User: How does this starting minibinder sit on its target, the crossover junction endodeoxyribonuclease RuvC from Salinispora arenicola?

Target: MRVLGIDPGLTRCGVGVVEGVPGRPCTLIAYHVVRTDPDDELPLRLLHLDRSLTALVAEHRPDGVAVERVFSQHNVRTVMGTAQASGVAVLAGARAGIPVQTYTPSEVKAAVTGSGQADKAQMTAMVTRLLRLSEPPRPADAADALALAICHVWRGGTRSRLAAAADRARRGGGR

Starting binder: MMTEEEERLDEELERIAEKILDIVNDLPEFVLAYFFLEEDEVEEAERILEKVLKKVDEEKAERARKLWKRMVRIARELNRLKARR

Predicted complex (target, then binder):
């Protein structure tokens, strides 16, 4: 199962692509950070993000798209930009006909580190280990997107294997 | 490359893991515990497992612990077989 994870942000949008099954190390496919110039007008920033995410979905051809759910009430300006970027990210998956699932930050942290309260350093360290990397992914926005993708592989992976086996038995019988 | 015996043990390990996932309602943190078990980090795996088992009732937790003990034995045997190669 290949998953493209998106950590939405208007100025910096992290993208992580992994492949894997539950209980096995995931393989790093790629990671990117899509950047927009904060001095550009909002429509141009959103257009650049849309074009970039659409191109990445087309390039990597994931089986699923995971997007981090926006859940913050502390900074209205930051939340608005993140929500706009999140909408663009969800749309990119939907236009490609790829299932999109959202996750809260706590869900991702719990899945990848065992603690819903993990800090950035703990997240980066676990992502590096789970993908068997010699160096941590940089910047941290990419690590968050990779963690999101790993979380989606693991949440869906065991059920997807069971569903695929049942589908083969029902569909082919002799496949 | 895994031998036929290693493949059989690995399939049994996955089958038991699926049973535990059913018991714990597909909680992804169990997959993290399974990852640490396969890395031969049993102490860390069990620390995470206990957090997972606090989220289910004691009857389910006991069933999961029995299955987990079988997983630990299989994982140790797999590690011994791989170390000889």
């Amino acid at each position: 199962m290949r998953v493209l994870g998106i950590d939405p942000g208007l100025t910096r949008c992290g993208v992580g692509v992994v492949e894997g099954v539950p209980g096995r190390p995931c393989t790093l496919i790629a990671y990117h950070v899509v950047r927009t110039d904060p001095d550009d007008e909002l429509p141009l920033r959103l257009l650049h993000l849309d074009r970039s995410l659409t191109a990445l979905v087309a390039e990597h051809r994931p089986d699923g798209v995971a997007v981090e759910r926006v859940f913050s009430q502390h900074n209205v300006r930051t939340v608005m930009g993140t929500a706009q970027a999140s909408g663009v990210a969800v749309l990119a998956g939907a236009r490609a006909g790829i299932p999109v699932q959202t996750y809260t930050p706590s869900e991702v942290k719990a899945a990848v580190t065992g603690s819903g309260q993990a800090d950035k350093a703990q997240m980066t360290a676990m992502v590096t280990r789970l993908l068997r990397l010699s160096e941590p992914p940089r910047p941290a926005d990419a690590a968050d997107a990779l963690a999101l993708a790993i979380c989606h592989v693991w949440r869906g992976g065991t059920r997807s294997r069971l569903a695929a086996a049942a589908d083969r038995a029902r569909r082919g019988g002799g496949r | 490359m895994m031998t036929e015996e290693e493949e059989r043990l690995d399939e049994e390990l996955e089958r038991i893991a699926e049973k535990i996932l059913d018991i714990v309602n597909d909680l992804p943190e169990f997959v993290l515990a399974y990852f640490f078990l396969e890395e031969d980090e049993v102490e860390e795996a069990e620390r995470i497992l206990e957090k997972v088992l606090k989220k289910v009732d004691e009857e389910k937790a006991e069933r999961a612990r029995k299955l987990w003990k079988r997983m630990v034995r299989i994982a140790r045997e797999l590690n011994r077989l791989k170390a000889r190669r």

Model: The binder is helical, and the prediction cannot place it reliably on RuvC. Every structure here, like every gain, loss or neutral effect, is a computational estimate rather than a measurement.

User: With that as the baseline, what do the binder mutations P28Q, V31K and F36R do?

Model: All sit in helix 2, with no reliable contacts to describe. The predicted effect is negative. The mutant's placement is also uncertain, so contacts cannot explain why.

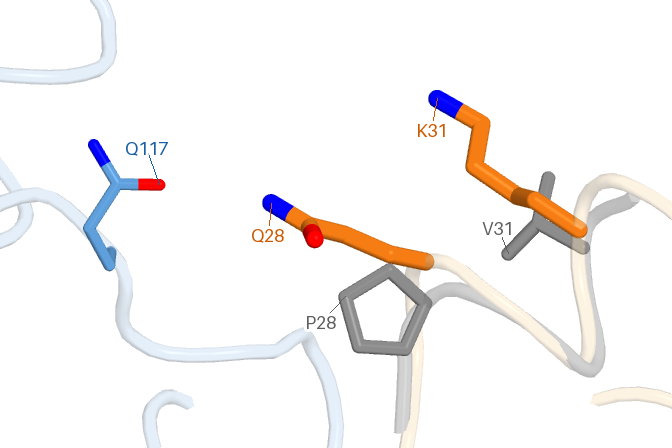
P28Q and V31K near target Gln117, with the old binder overlaid on the new pose, old side chains gray, new ones orange and target residues blue. In every panel, a dashed line is a polar contact in that particular model; a bond that most other predictions lack is treated as absent in the text.

User: What about E18L with E38Q?

Model: These glutamates, in helices 1 and 2, have no known partners. The mutant comes out ahead in the prediction and becomes the baseline. Binder Gln38 hydrogen-bonds to the backbone of target Gly23, while binder Leu18 finds no consistent partner. The amide may help anchor the binder, but neither mutation is tested alone.

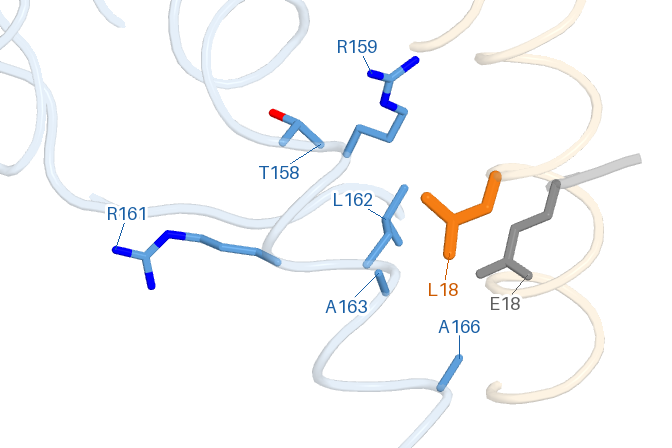
E18L near target Thr158, Arg161 and Leu162.

User: And D10Q?

Model: Binder Asp10, in helix 1, forms a salt bridge with target Arg24. Replacing it has a negative predicted effect, so it stays. The glutamine lies against target Ala169 instead, and binder Glu39 loses its bridge to target Arg129. The aspartate's charge probably helps orient the binder.

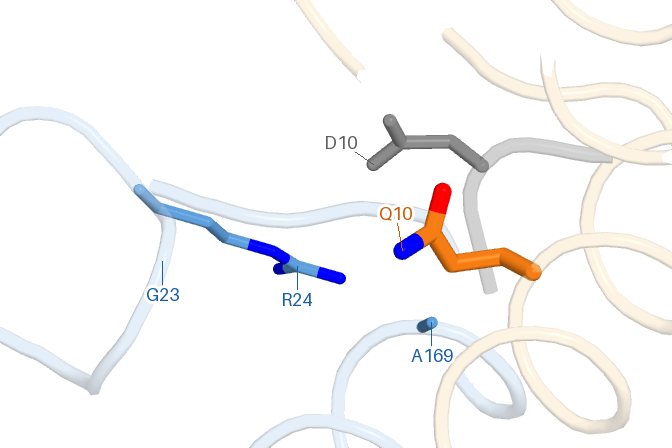
D10Q with target Gly23, Arg24 and Ala169.

User: How do E7R, V31N and L32V fare?

Model: Binder Glu7, in helix 1, has no regular partner. Binder Val31 touches target Pro22 and Trp154, and Leu32 covers target Ala111, Val112, Thr113 and Trp154. The predicted effect is positive, and all three mutations carry forward.

Binder Asn31 keeps target Trp154 and hydrogen-bonds to the Gly23 backbone. Binder Val32 rests on target Val112 and Thr113, while the new arginine stays free. Binder Leu18 now reaches target Thr158 and Arg161. A backbone bond beside a smaller side chain may seat the helices better, though the credit cannot be divided.

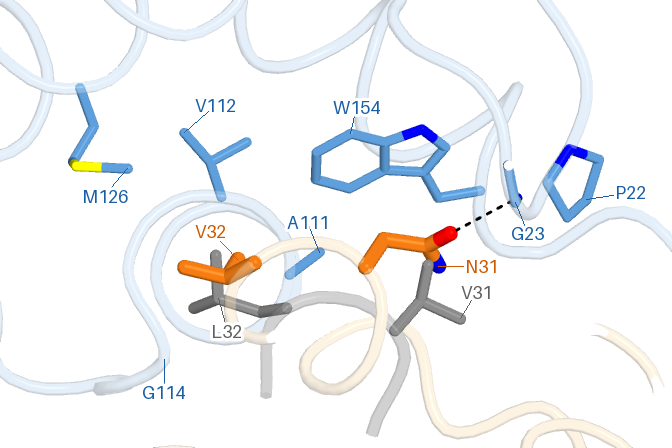
L32V and V31N near target Gly23, Val112 and Trp154.

User: What does R15E do?

Model: Binder Arg15, in helix 1, leans on target Ala165. The predicted effect is about neutral, and the baseline stands. Glutamate only grazes target Ala165 and Ala169, suggesting that charge matters little here.

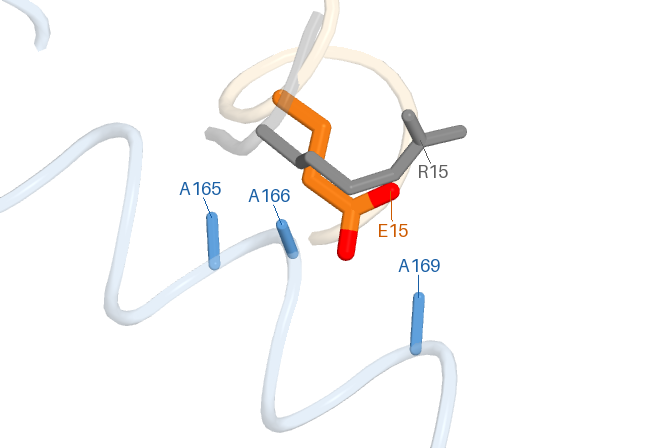
R15E beside target Ala165, Ala166 and Ala169.

User: And L18F?

Model: Binder Leu18 nestles against target Thr158, Arg161 and Leu162. The mutant comes out roughly level in the prediction, so leucine remains. Phenylalanine touches only target Arg161, and the binder shifts, losing helix 1 contacts while gaining some on helix 2. These changes may cancel.

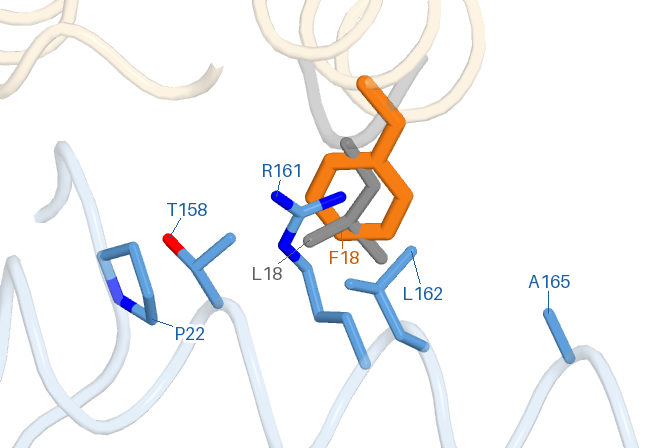
L18F with target Thr158, Arg161 and Leu162.

User: What about E12R, L18A and V32P?

Model: Binder Glu12, in helix 1, has no lasting contact, Leu18 has the partners just named, and Val32 meets target Val112 and Thr113. This mutant falls behind in the prediction and is dropped. Binder Arg12 reaches target Arg175, Ala18 touches target Leu162 and Ala166, and Pro32 spans target Ala111 to Gly114 plus Trp154. Proline may strain the helix, or alanine may be too small.

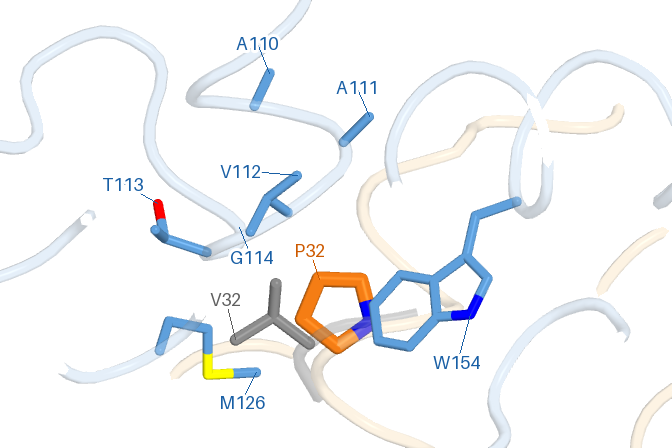
V32P near target Ala111 to Gly114 and Trp154.

User: How does L21S fare?

Model: Binder Leu21, in helix 1, contacts target Pro22 and Thr158. Serine comes out ahead in the prediction and joins the baseline. It merely brushes target Thr158 and Arg161, but binder Asp26 now meets target Gly157 and hydrogen-bonds to the Thr158 backbone. Although other contacts go, the smaller residue may let the neighboring loop settle closer.

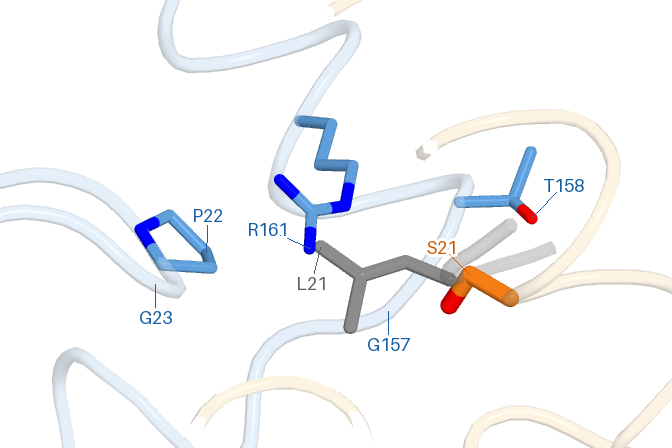
L21S with target Pro22, Thr158 and Arg161.

User: And S21Y with Y34W?

Model: Binder Ser21 makes only light contact, while Tyr34, in helix 2, lies on target Gly23 and hydrogen-bonds to Arg24. The predicted effect is negative, so neither mutation is kept. Binder Tyr21 presses on target Thr158 and Leu162, and Trp34 retains target Gly23 without the hydrogen bond. Either the added bulk or the lost bond could be responsible.

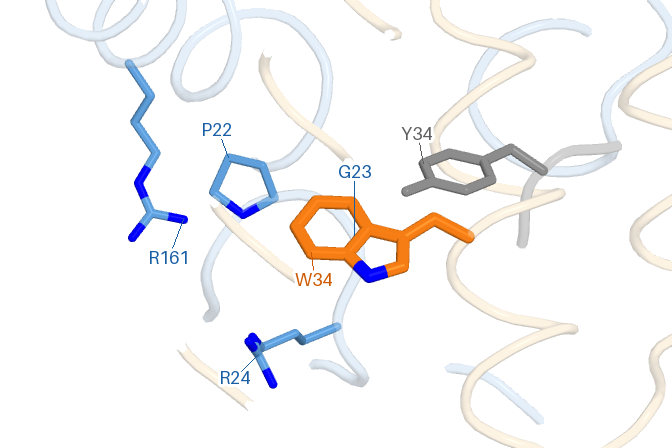
Y34W near target Gly23, Arg24 and Arg161.

User: What does D22I do?

Model: Binder Asp22, in helix 1, skims target Thr158. Here the predicted effect is positive, giving a new baseline. Isoleucine packs against that threonine, whose methyl group probably suits a nonpolar neighbor better than a carboxylate.

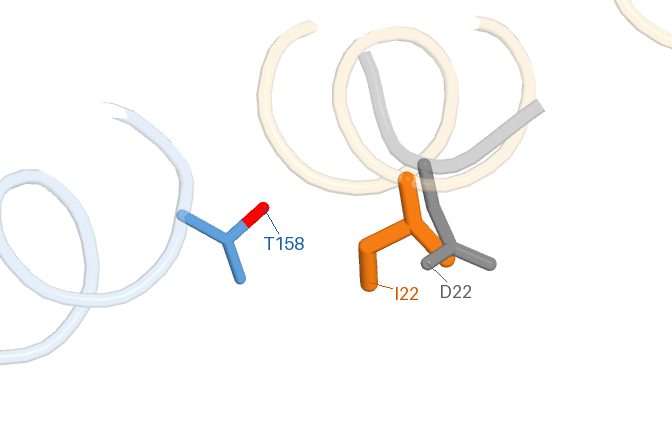
D22I beside target Thr158.

User: What about Y34D?

Model: Binder Tyr34 still engages target Gly23 and Arg24. The mutant comes out far behind in the prediction, so tyrosine stays. Aspartate forms a salt bridge with target Arg161, but binder Asn31 and Gln38 lose contacts with target Gly23. The new charge pair apparently cannot replace the ring and hydroxyl against this loop.

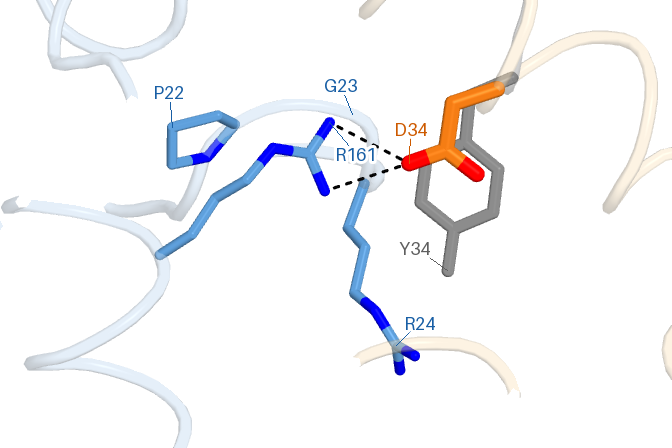
Y34D with target Gly23, Arg24 and Arg161.

User: And I22A, V32P and R84A?

Model: Binder Ile22 rests on target Thr158, and Val32 now meets target Thr113, Gly114 and Trp154. Binder Arg84, in helix 4, has no consistent partner. The predicted effect is negative, leaving the baseline unchanged. Binder Ala22 hardly reaches the threonine, Pro32 spreads onto target Ala111 and Val112, and binder Ala84 stays free. Lost packing or helix strain could explain it.

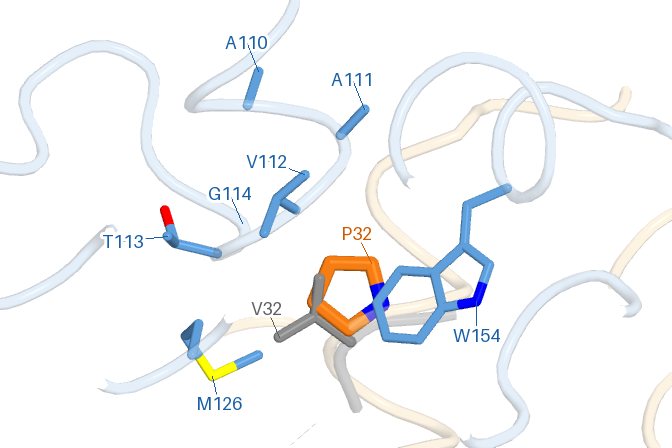
V32P beside target Thr113, Gly114 and Trp154.

User: How do F35V and E39W fare?

Model: Both sit in helix 2. Binder Phe35 fits among target Pro25, Met126, Arg129, Leu130 and Trp154, and binder Glu39 forms salt bridges with target Arg129 and Arg132. The predicted effect is strongly negative, and the pair is discarded. Valine reaches only target Arg24, Pro25 and Trp154, while tryptophan touches the glutamate's former partners without balancing their charge. An underfilled hydrophobic patch and lost salt bridges may both contribute.

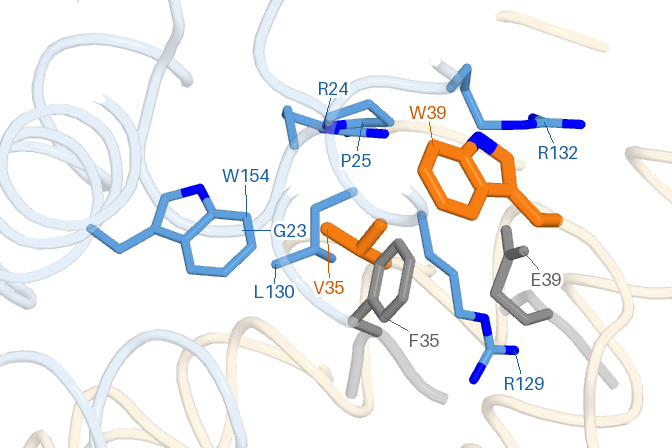
F35V and E39W among target Pro25, Arg129, Leu130, Arg132 and Trp154.

User: What about F30W with I48N?

Model: Binder Phe30, in helix 2, grazes target Arg161, and binder Ile48, in helix 3, grazes target Thr113. The mutant comes out behind in the prediction, and the baseline holds. Both replacements remain marginal contacts, which explains little. They may disturb the binder's own packing.

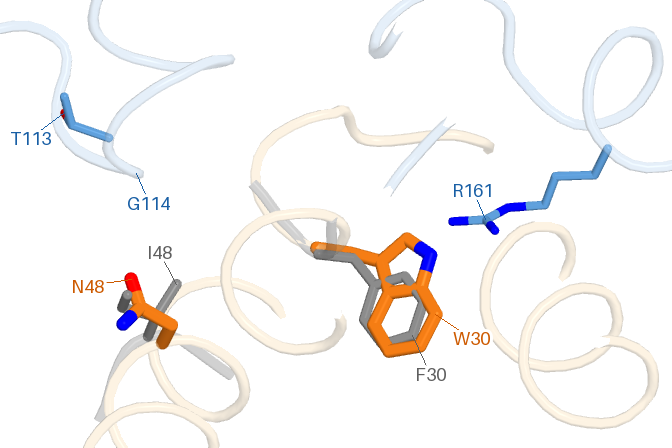
I48N and F30W near target Thr113, Gly114 and Arg161.

User: And L18A, V32P and F36P?

Model: Binder Leu18 contacts target Thr158, Arg161 and Leu162, Val32 sits as before, and Phe36 covers target Met126 and Arg129. This mutant lands far behind in the prediction and is set aside. It cannot be placed reliably. Two prolines plausibly disrupt helix 2, though their effect is not isolated.

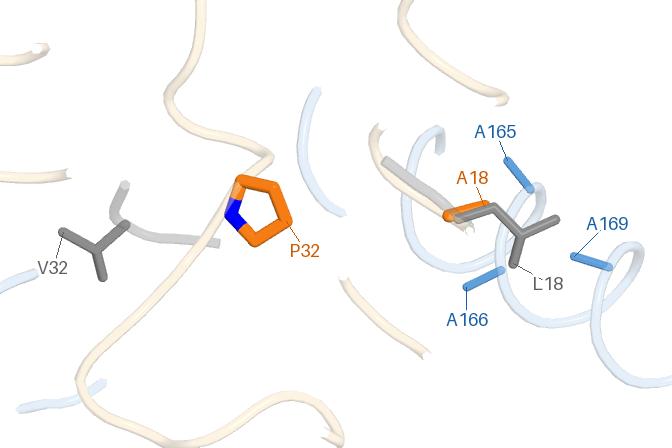
L18A and V32P, with the old binder overlaid on the new pose and target Ala165, Ala166 and Ala169 drawn.

User: What do D10E, N31W and E39Y do?

Model: Binder Asp10 pairs with target Arg24, and Glu39 with target Arg129 and Arg132. Binder Asn31 tucks against target Pro22, Gly23 and Trp154, hydrogen-bonding to the Trp154 backbone and Arg161. The predicted effect is large and negative, so none is kept. No dependable placement emerges. Crowding at position 31 and lost charge at 39 are possible causes.

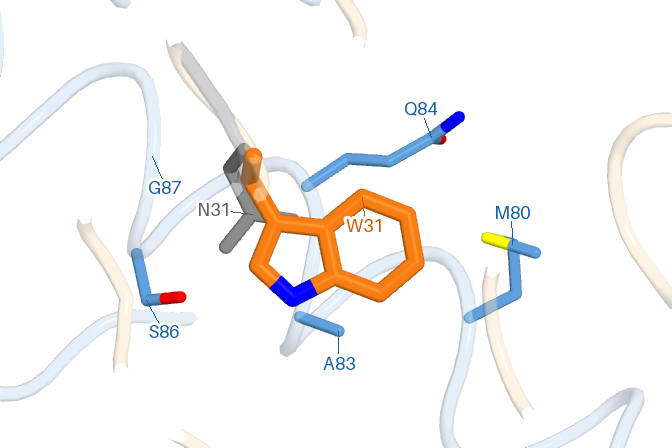
N31W, with the old binder overlaid on the new pose, near target Met80, Ala83 and Gln84.

User: Which design is best overall?

Model: The baseline carrying E7R, E18L, L21S, D22I, V31N, L32V and E38Q comes out far ahead of the start in the prediction, with a confidently modelled interface.

Final binder: MMTEEERRLDEELERIALKISIIVNDLPEFNVAYFFLQEDEVEEAERILEKVLKKVDEEKAERARKLWKRMVRIARELNRLKARR

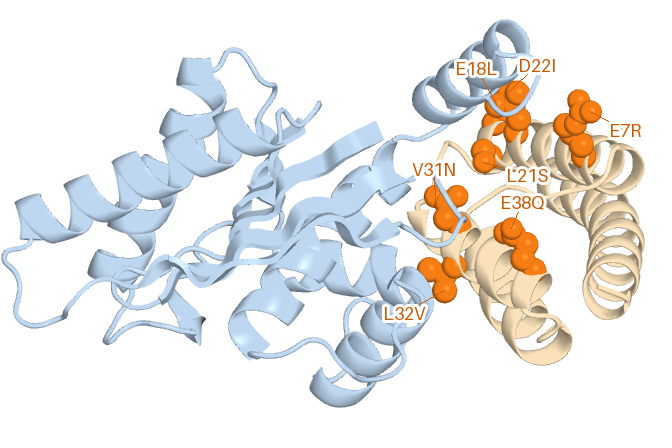
The final complex, with the target pale blue, the binder pale orange and side chains that differ from the start as orange spheres.

User: What does this target want from a binder?

Model: The predictions favor a hydrophobic center bordered by acidic residues. Binder Phe35, flanked by Val32 and Phe36, covers the patch around target Met126 and Trp154. Binder Asp10, Glu14, Glu39 and Glu41 supply negative charge for target Arg24, Arg161, Arg129 and Arg132. The target loop around Gly23 suits side chains that both pack and hydrogen-bond, as binder Asn31, Tyr34 and Gln38 do. Near target Thr158, they favor nonpolar binder residues at 18 and 22, a small one at 21, and hydrogen bonds from Asp26.

They disfavor losing the binder's charge at 10 or its tyrosine at 34. Less certainly, because those mutations come in groups, they also disfavor new prolines in helix 2, a small residue at 35, and bulky aromatics at 21, 31 or 39.